Interviewer: The target is a DUF3509 domain-containing protein from Deinococcus: MDMATFRHQVELADFPAGVEVSAHPEGQGWRLRAQGGSGGLELLLTDGAADMYGDAPAVSAALSQLRRQALAGLPDAHPDGTLERLVFVAD

The starting nanobody, numbered sequentially, is: EVQLAESGGGLVEPGGSLRLSCAASGRTFGISSMGWGRQAPGKQRELVATIMSNGFKFYVDSVKGRFTISRDNAKNTVYLQMNSLKPEDTAVYYCNAILELGYNNPERSWGQGTQVTVSS

In silico complex, binder last:
Amino acid sequence: MDMATFRHQVELADFPAGVEVSAHPEGQGWRLRAQGGSGGLELLLTDGAADMYGDAPAVSAALSQLRRQALAGLPDAHPDGTLERLVFVAD
Amino acid sequence: EVQLAESGGGLVEPGGSLRLSCAASGRTFGISSMGWGRQAPGKQRELVATIMSNGFKFYVDSVKGRFTISRDNAKNTVYLQMNSLKPEDTAVYYCNAILELGYNNPERSWGQGTQVTVSS
């Protein structure tokens, strides 16, 4: 995944103020993260989903879901400090 | 305003299956996603599964491969097929929908919940 393209797609998604969005490599894919306040949400974008839908459409769908969750209220972090994680399923 | 009605909860043995349903009625135009959350006693509500209007599906890790979310667009109904149930899945399961009311104005609605109990 090209980080310049990722940053452009984050700008287009227009996340609410106070929400930080990042991407981190993770095994067979990318862990996308939206954080704000005492909570956040992660979304695992697998290489399989990116291969099935194409990188740009898959990233756009993942960011759209993260943004919807952020606007509707991010879940609180777990007691151990970890965030809720969703997996984008390519089936 | 949208109303969400869950059904299908119950008592089941470990390894069993249940199928939850959630029908949306009222102002259903603009629903961009529907899904399920759950809350066990003494714990915070957590996400379980979400399906977007275009069919993309997202699951929490702990249920991936065991639960399947699906949607009947003609009926504005979302389903959660729960297989290989474990005692840890015991919770009240809540349907939710996100409506797009305008730019940067999504509204989440929750149903009243249906109890799922997995116990021997």
């Amino acid at each position: 995944m090209d980080m310049a393209t990722f940053r452009h797609q984050v700008e287009l998604a227009d996340f609410p103020a106070g929400v930080e969005v990042s991407a981190h490599p993770e095994g067979q894919g990318w862990r996308l993260r939206a954080q704000g306040g005492s909570g956040g949400l992660e979304l695992l974008l697998t290489d399989g989903a990116a291969d099935m839908y194409g990188d740009a459409p898959a990233v756009s769908a993942a960011l759209s879901q993260l943004r919807r969750q952020a606007l509707a209220g991010l879940p609180d972090a777990h007691p151990d400090g970890t965030l809720e994680r969703l997996v984008f399923v390519a089936d | 305003e949208v109303q969400l009605a869950e059904s299908g909860g119950g008592l089941v043995e470990p390894g069993g299956s249940l199928r939850l349903s959630c029908a949306a009625s009222g102002r259903t135009f603009g629903i961009s996603s529907m899904g399920w959350g759950r809350q066990a006693p003494g714990k915070q509500r957590e996400l379980v599964a979400t399906i977007m209007s275009n069919g993309f599906k997202f699951y929490v890790d702990s249920v991936k491969g065991r639960f399947t979310i699906s949607r009947d667009n003609a009926k504005n109904t979302v389903y959660l097929q729960m297989n290989s149930l474990k005692p840890e899945d015991t919770a009240v399961y809540y349907c939710n929908a996100i409506l797009e009311l305008g730019y940067n104005n999504p509204e989440r609605s929750w149903g009243q919940g249906t109890q799922v109990t997995v116990s021997s």

Designer: All structures and binding outcomes here are in silico predictions, not measurements.

Interviewer: What happens with F56L and Y59F, both in the binder's CDR2?

Designer: The mutant underperforms the starting design in silico. F56 rests against target Y53, A61 and F88, and the smaller leucine loses A61. Position 59 keeps its backbone hydrogen bond to target V87, which needs no hydroxyl. Binder S32 also loses its hydrogen bond to target R68. Neither substitution can be blamed alone.

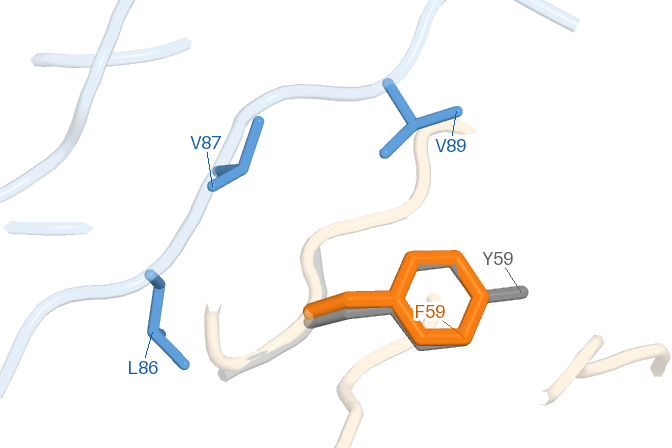
Y59F beside target L86, V87 and V89, with the old side chain gray, the new one orange and target residues blue. Here and below, any dashes link polar atoms that lie close in one sampled model; the discussion ignores those that don't recur across predictions.

Interviewer: And F58S, in the same loop?

Designer: It is predicted to destabilize the complex severely. F58 lies against target L43, Q65, L86 and F88, a mostly hydrophobic patch. With serine, no reliable binding arrangement emerges, probably because a small polar group cannot cover that surface.

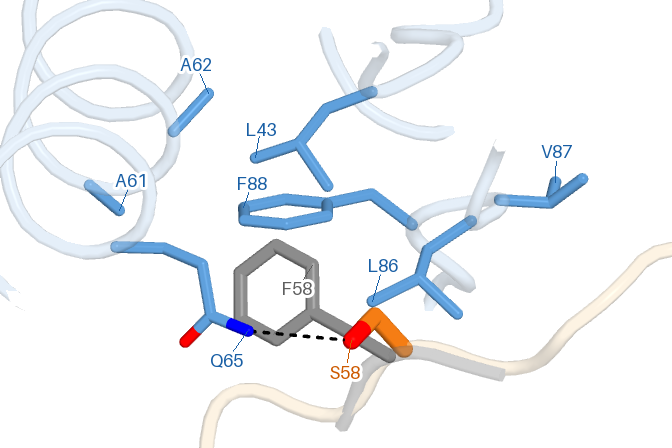
F58S with target L43, Q65, L86 and F88.

Interviewer: What about M52T, also in CDR2?

Designer: The modelled interface improves, making this the current lead. Methionine only grazes target A61, S64, Q65 and R68, and threonine grazes just Q65 and R68. Binder I98 gains contact with target A72. Perhaps the shorter side chain lets its neighbors settle closer.

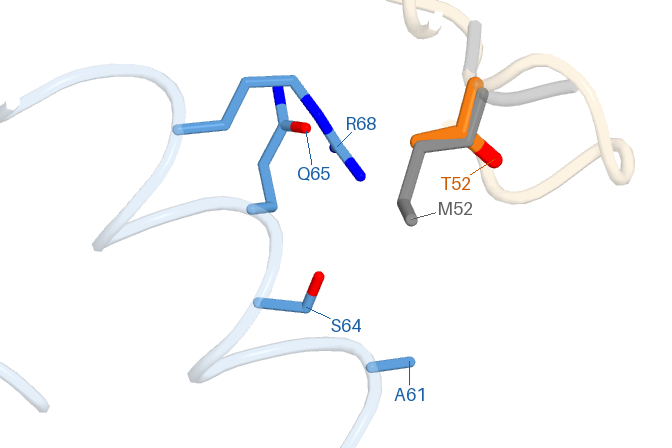
M52T near target A61, S64, Q65 and R68.

Interviewer: How does that lead respond to K57L in CDR2 with E100D in CDR3?

Designer: The pair is predicted to weaken binding sharply. Leucine keeps the backbone hydrogen bond to target V89 but cannot replace lysine's salt bridge to D91. Aspartate, shorter than glutamate, loses the salt bridge to target R68. Binder S32 and N104 also lose hydrogen bonds to target R68 and R67, respectively, and some new packing elsewhere does not compensate.

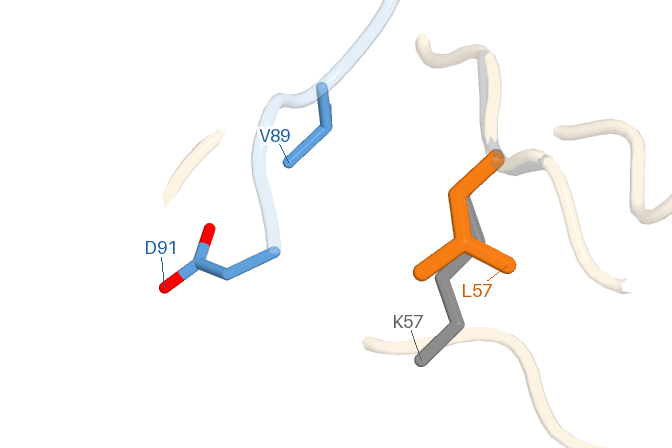
K57L beside target V89 and D91.

Interviewer: Next is F58N with N104H in CDR3.

Designer: This mutant badly underperforms in silico. F58's hydrophobic packing and N104's hydrogen bond to target R67 are both at stake, but the predicted placement is too uncertain to give new contacts. A small polar residue at 58 would echo the serine result, although histidine may contribute.

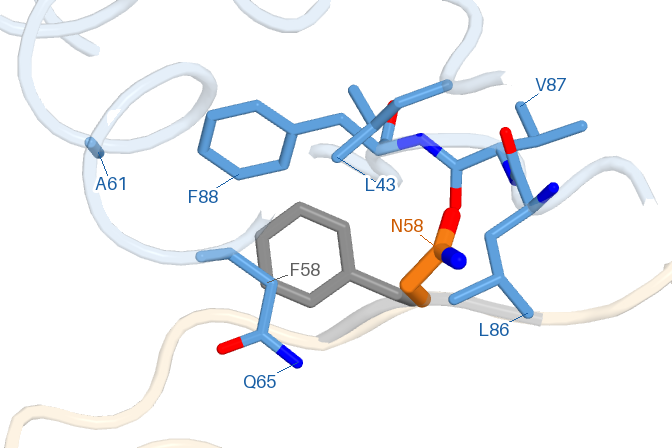
F58N, laid onto the earlier design's pose, with target L43, Q65, L86 and F88.

Interviewer: And F58Y with N104L?

Designer: The modelled interface deteriorates greatly. Tyrosine retains phenylalanine's partners, whereas leucine cannot hydrogen-bond to target R67 and finds no lasting contact. Binder K57 also loses its salt bridge to target D91. That casts suspicion on N104L without isolating it.

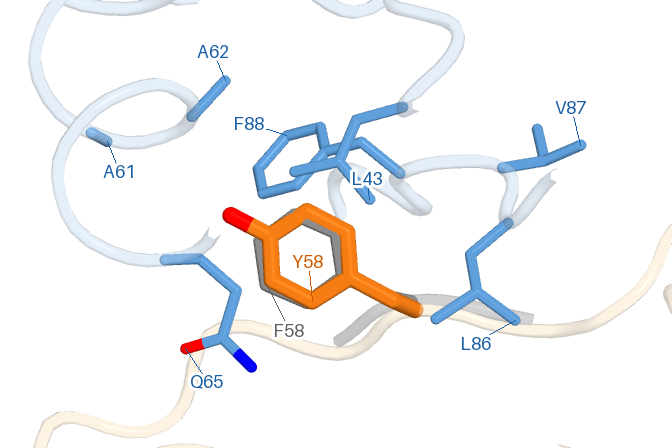
F58Y with target L43, Q65, L86 and F88.

Interviewer: What do T50R in CDR2 and Y103I in CDR3 do?

Designer: They are predicted to destabilize the complex heavily, leaving no dependable model of it. T50 only brushes target Q65 and Q69, and arginine may be too bulky there. Isoleucine lacks the means to keep Y103's hydrogen bond to target D14. Either could be responsible.

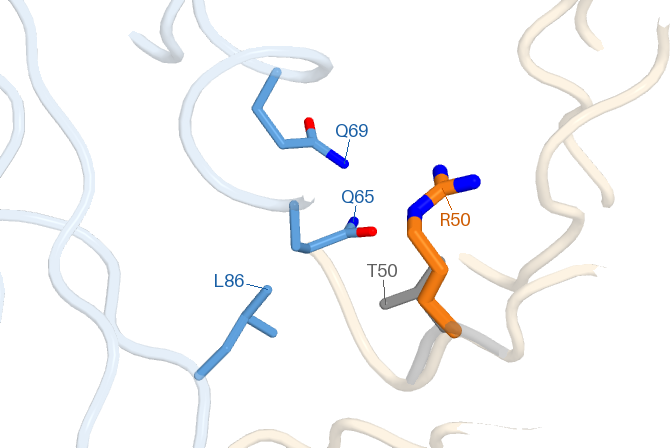
T50R near target Q65, Q69 and L86.

Interviewer: What about K57L by itself?

Designer: It is predicted to weaken binding, though less than with E100D. Leucine keeps the backbone bond and packs against target V89 and D91, but that apparently cannot replace the salt bridge. The comparison suggests that shortening E100 carries its own cost.

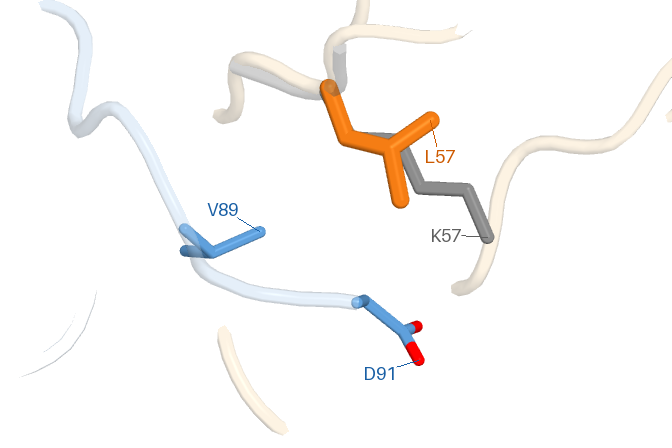
K57L with target V89 and D91.

Interviewer: How about I98V and N104S, both in CDR3?

Designer: The mutant falls far behind the current lead in silico, with no trustworthy placement on the target. I98 lies against target R68 and A72, while N104 bonds to R67. Both replacements are shorter and might not reach, but their effects cannot be separated.

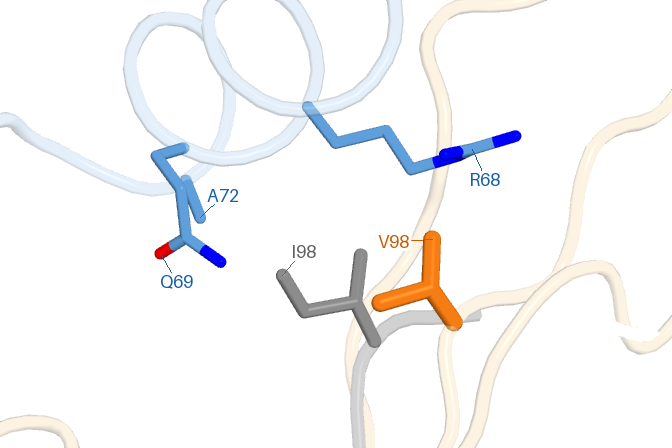
I98V near target R68, Q69 and A72.

Interviewer: And T50S with F56I?

Designer: Together they are predicted to destabilize the complex greatly, and its geometry is again uncertain. Serine removes a methyl group from a marginal contact. Isoleucine replaces the flat ring lying against target Y53 and F88. As with F56L, losing that ring may matter, though neither mutant tests it alone.

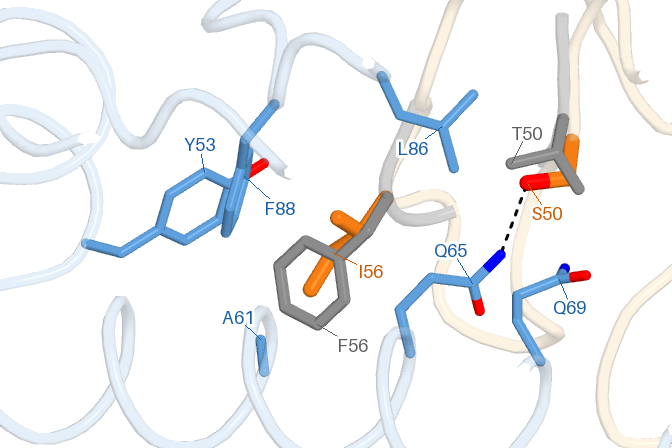
F56I and T50S with target Y53, A61, Q65, Q69, L86 and F88.

Interviewer: What comes of G30S in CDR1 with P106A in CDR3?

Designer: The modelled interface improves greatly, and this becomes the current lead, retaining M52T. Position 30 has no consistent target contact before or after. A106 keeps proline's contact with target L71 and adds A72. Binder I98 now reaches target Q69, while Y103 packs against target D14 and gains a backbone hydrogen bond to R67. An unfavorable approach between binder E46 and target E84 also disappears. Removing proline's constraint may let CDR3 settle better, but G30S could contribute indirectly.

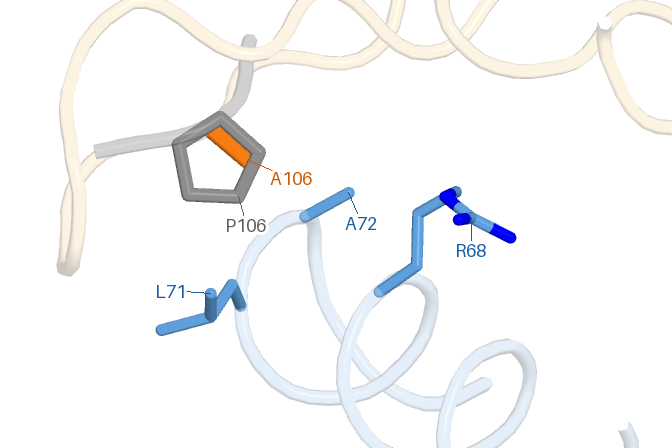
P106A beside target R68, L71 and A72.

Interviewer: How does Y103W fare on that background?

Designer: Predicted binding is essentially unchanged, so the current lead stays. Tryptophan preserves the hydrogen bonds to target D14 and R67 and adds packing against R67. Either aromatic hydrogen-bond donor seems to serve.

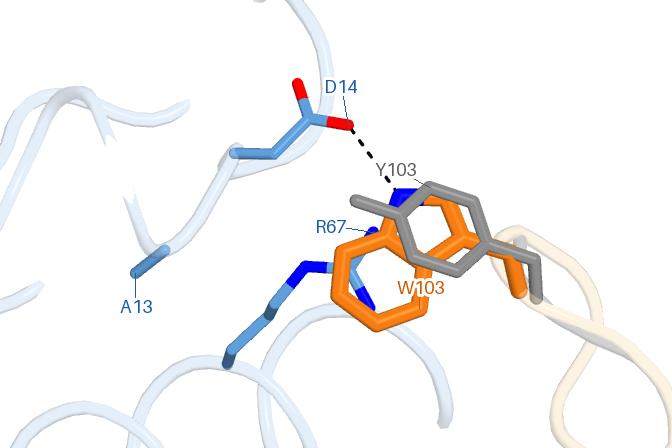
Y103W with target A13, D14 and R67.

Interviewer: And S33P in CDR1 with T50K?

Designer: That combination is predicted to weaken binding substantially. Both positions go from glancing contacts to firmer ones, proline against target Q65 and lysine against Q69 and L86, while binder S32 stops packing against target R68. These contacts do not explain so large a drop. Proline might distort the backbone, or lysine's charge might sit poorly beside leucine.

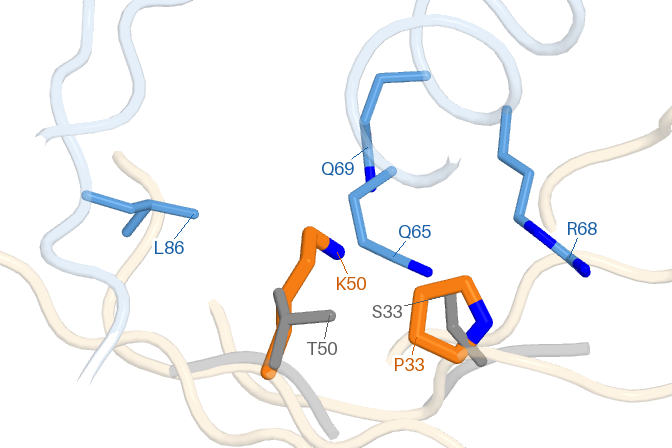
T50K and S33P near target Q65, R68, Q69 and L86.

Interviewer: What about F58V with N104L?

Designer: It underperforms by a wide margin in silico. Valine still touches target L43, L86, V87 and F88 but loses Q65. Leucine gives up the hydrogen bond to target R67, and binder E46 again approaches the like-charged target E84. Both mutants containing N104L fare poorly, though both also alter position 58.

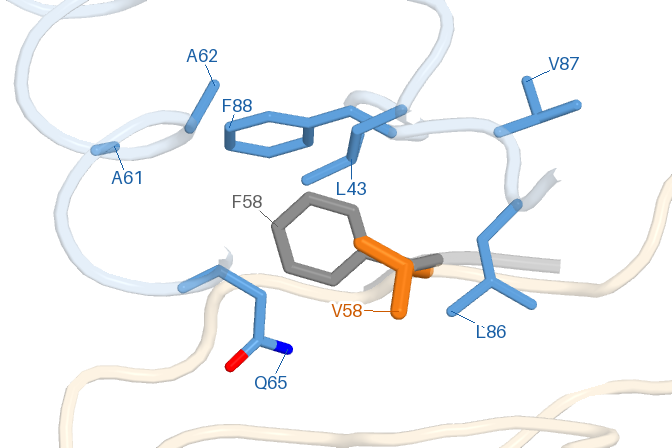
F58V with target L43, Q65, L86, V87 and F88.

Interviewer: And S33T with N104G?

Designer: The modelled interface holds about level, so neither is kept. T33 hydrogen-bonds to and packs against target R68, taking over from binder S32. Glycine loses the bond to target R67, but binder E100 gains a salt bridge there. Binder Y103 loses its bond to target D14. The gains and losses may balance, so N104's hydrogen bond is not indispensable in this setting.

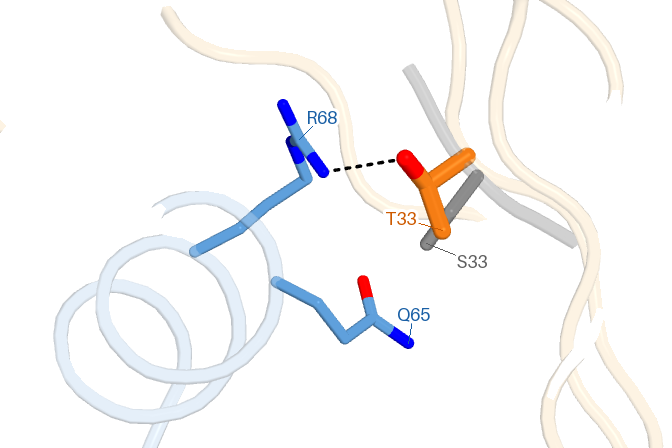
S33T beside target Q65 and R68.

Interviewer: What does F58Y do alone?

Designer: It performs about like the current lead in silico, and is not carried forward. Tyrosine covers target L43, L86, V87 and F88, though it loses Q65, and binder R108 loses contact with target A72. The ring appears to suffice with or without a hydroxyl. This points further toward N104L in the earlier pairing, although the background differs.

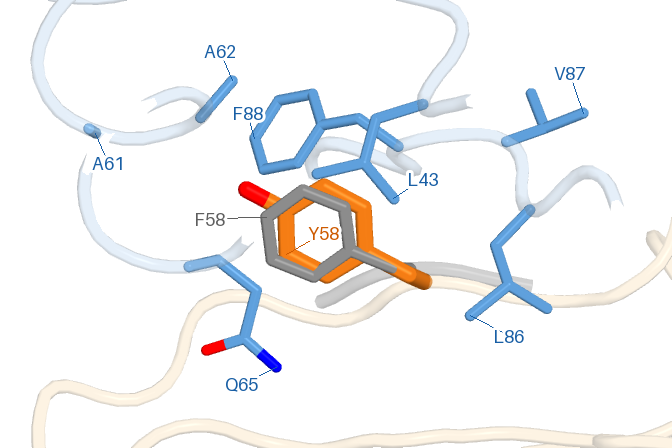
F58Y against target L43, L86, V87 and F88.

Interviewer: Which design comes out best overall?

Designer: The one carrying G30S, M52T and P106A, which far outperforms the start in silico and has a confidently modelled interface: EVQLAESGGGLVEPGGSLRLSCAASGRTFSISSMGWGRQAPGKQRELVATITSNGFKFYVDSVKGRFTISRDNAKNTVYLQMNSLKPEDTAVYYCNAILELGYNNAERSWGQGTQVTVSS

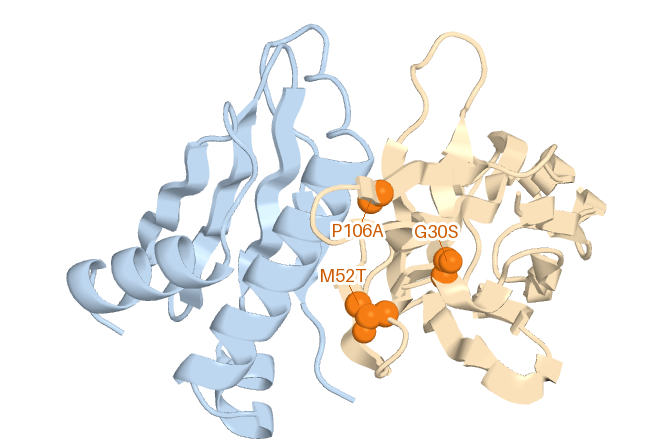
The whole final complex, with the target pale blue, the binder pale orange and side chains that differ from the start as orange spheres.

Interviewer: What does this target want from a binder?

Designer: The predictions favor a CDR2 that pairs its backbone, at 57 and 59, with the target's strand edge at V89 and V87. They favor phenylalanine or tyrosine at 58 over the hydrophobic patch of target L43, L86 and F88, probably a ring at 56, and a positive charge at 57 facing target D91. Threonine is preferred to methionine at 52.

Along the target helix, they favor glutamate at 100 reaching R68, a hydrogen-bonding side chain at 32 or 33, and hydrophobic packing from I98 and A106 around target L71 and A72, with A106 supported only alongside S30. Position 103 suits an aromatic donor near target D14.

Avoid small polar residues at 58 and losing the charge at 57. With less certainty, since the evidence comes from paired substitutions, avoid aspartate at 100, leucine at 104 and long basic side chains at 50.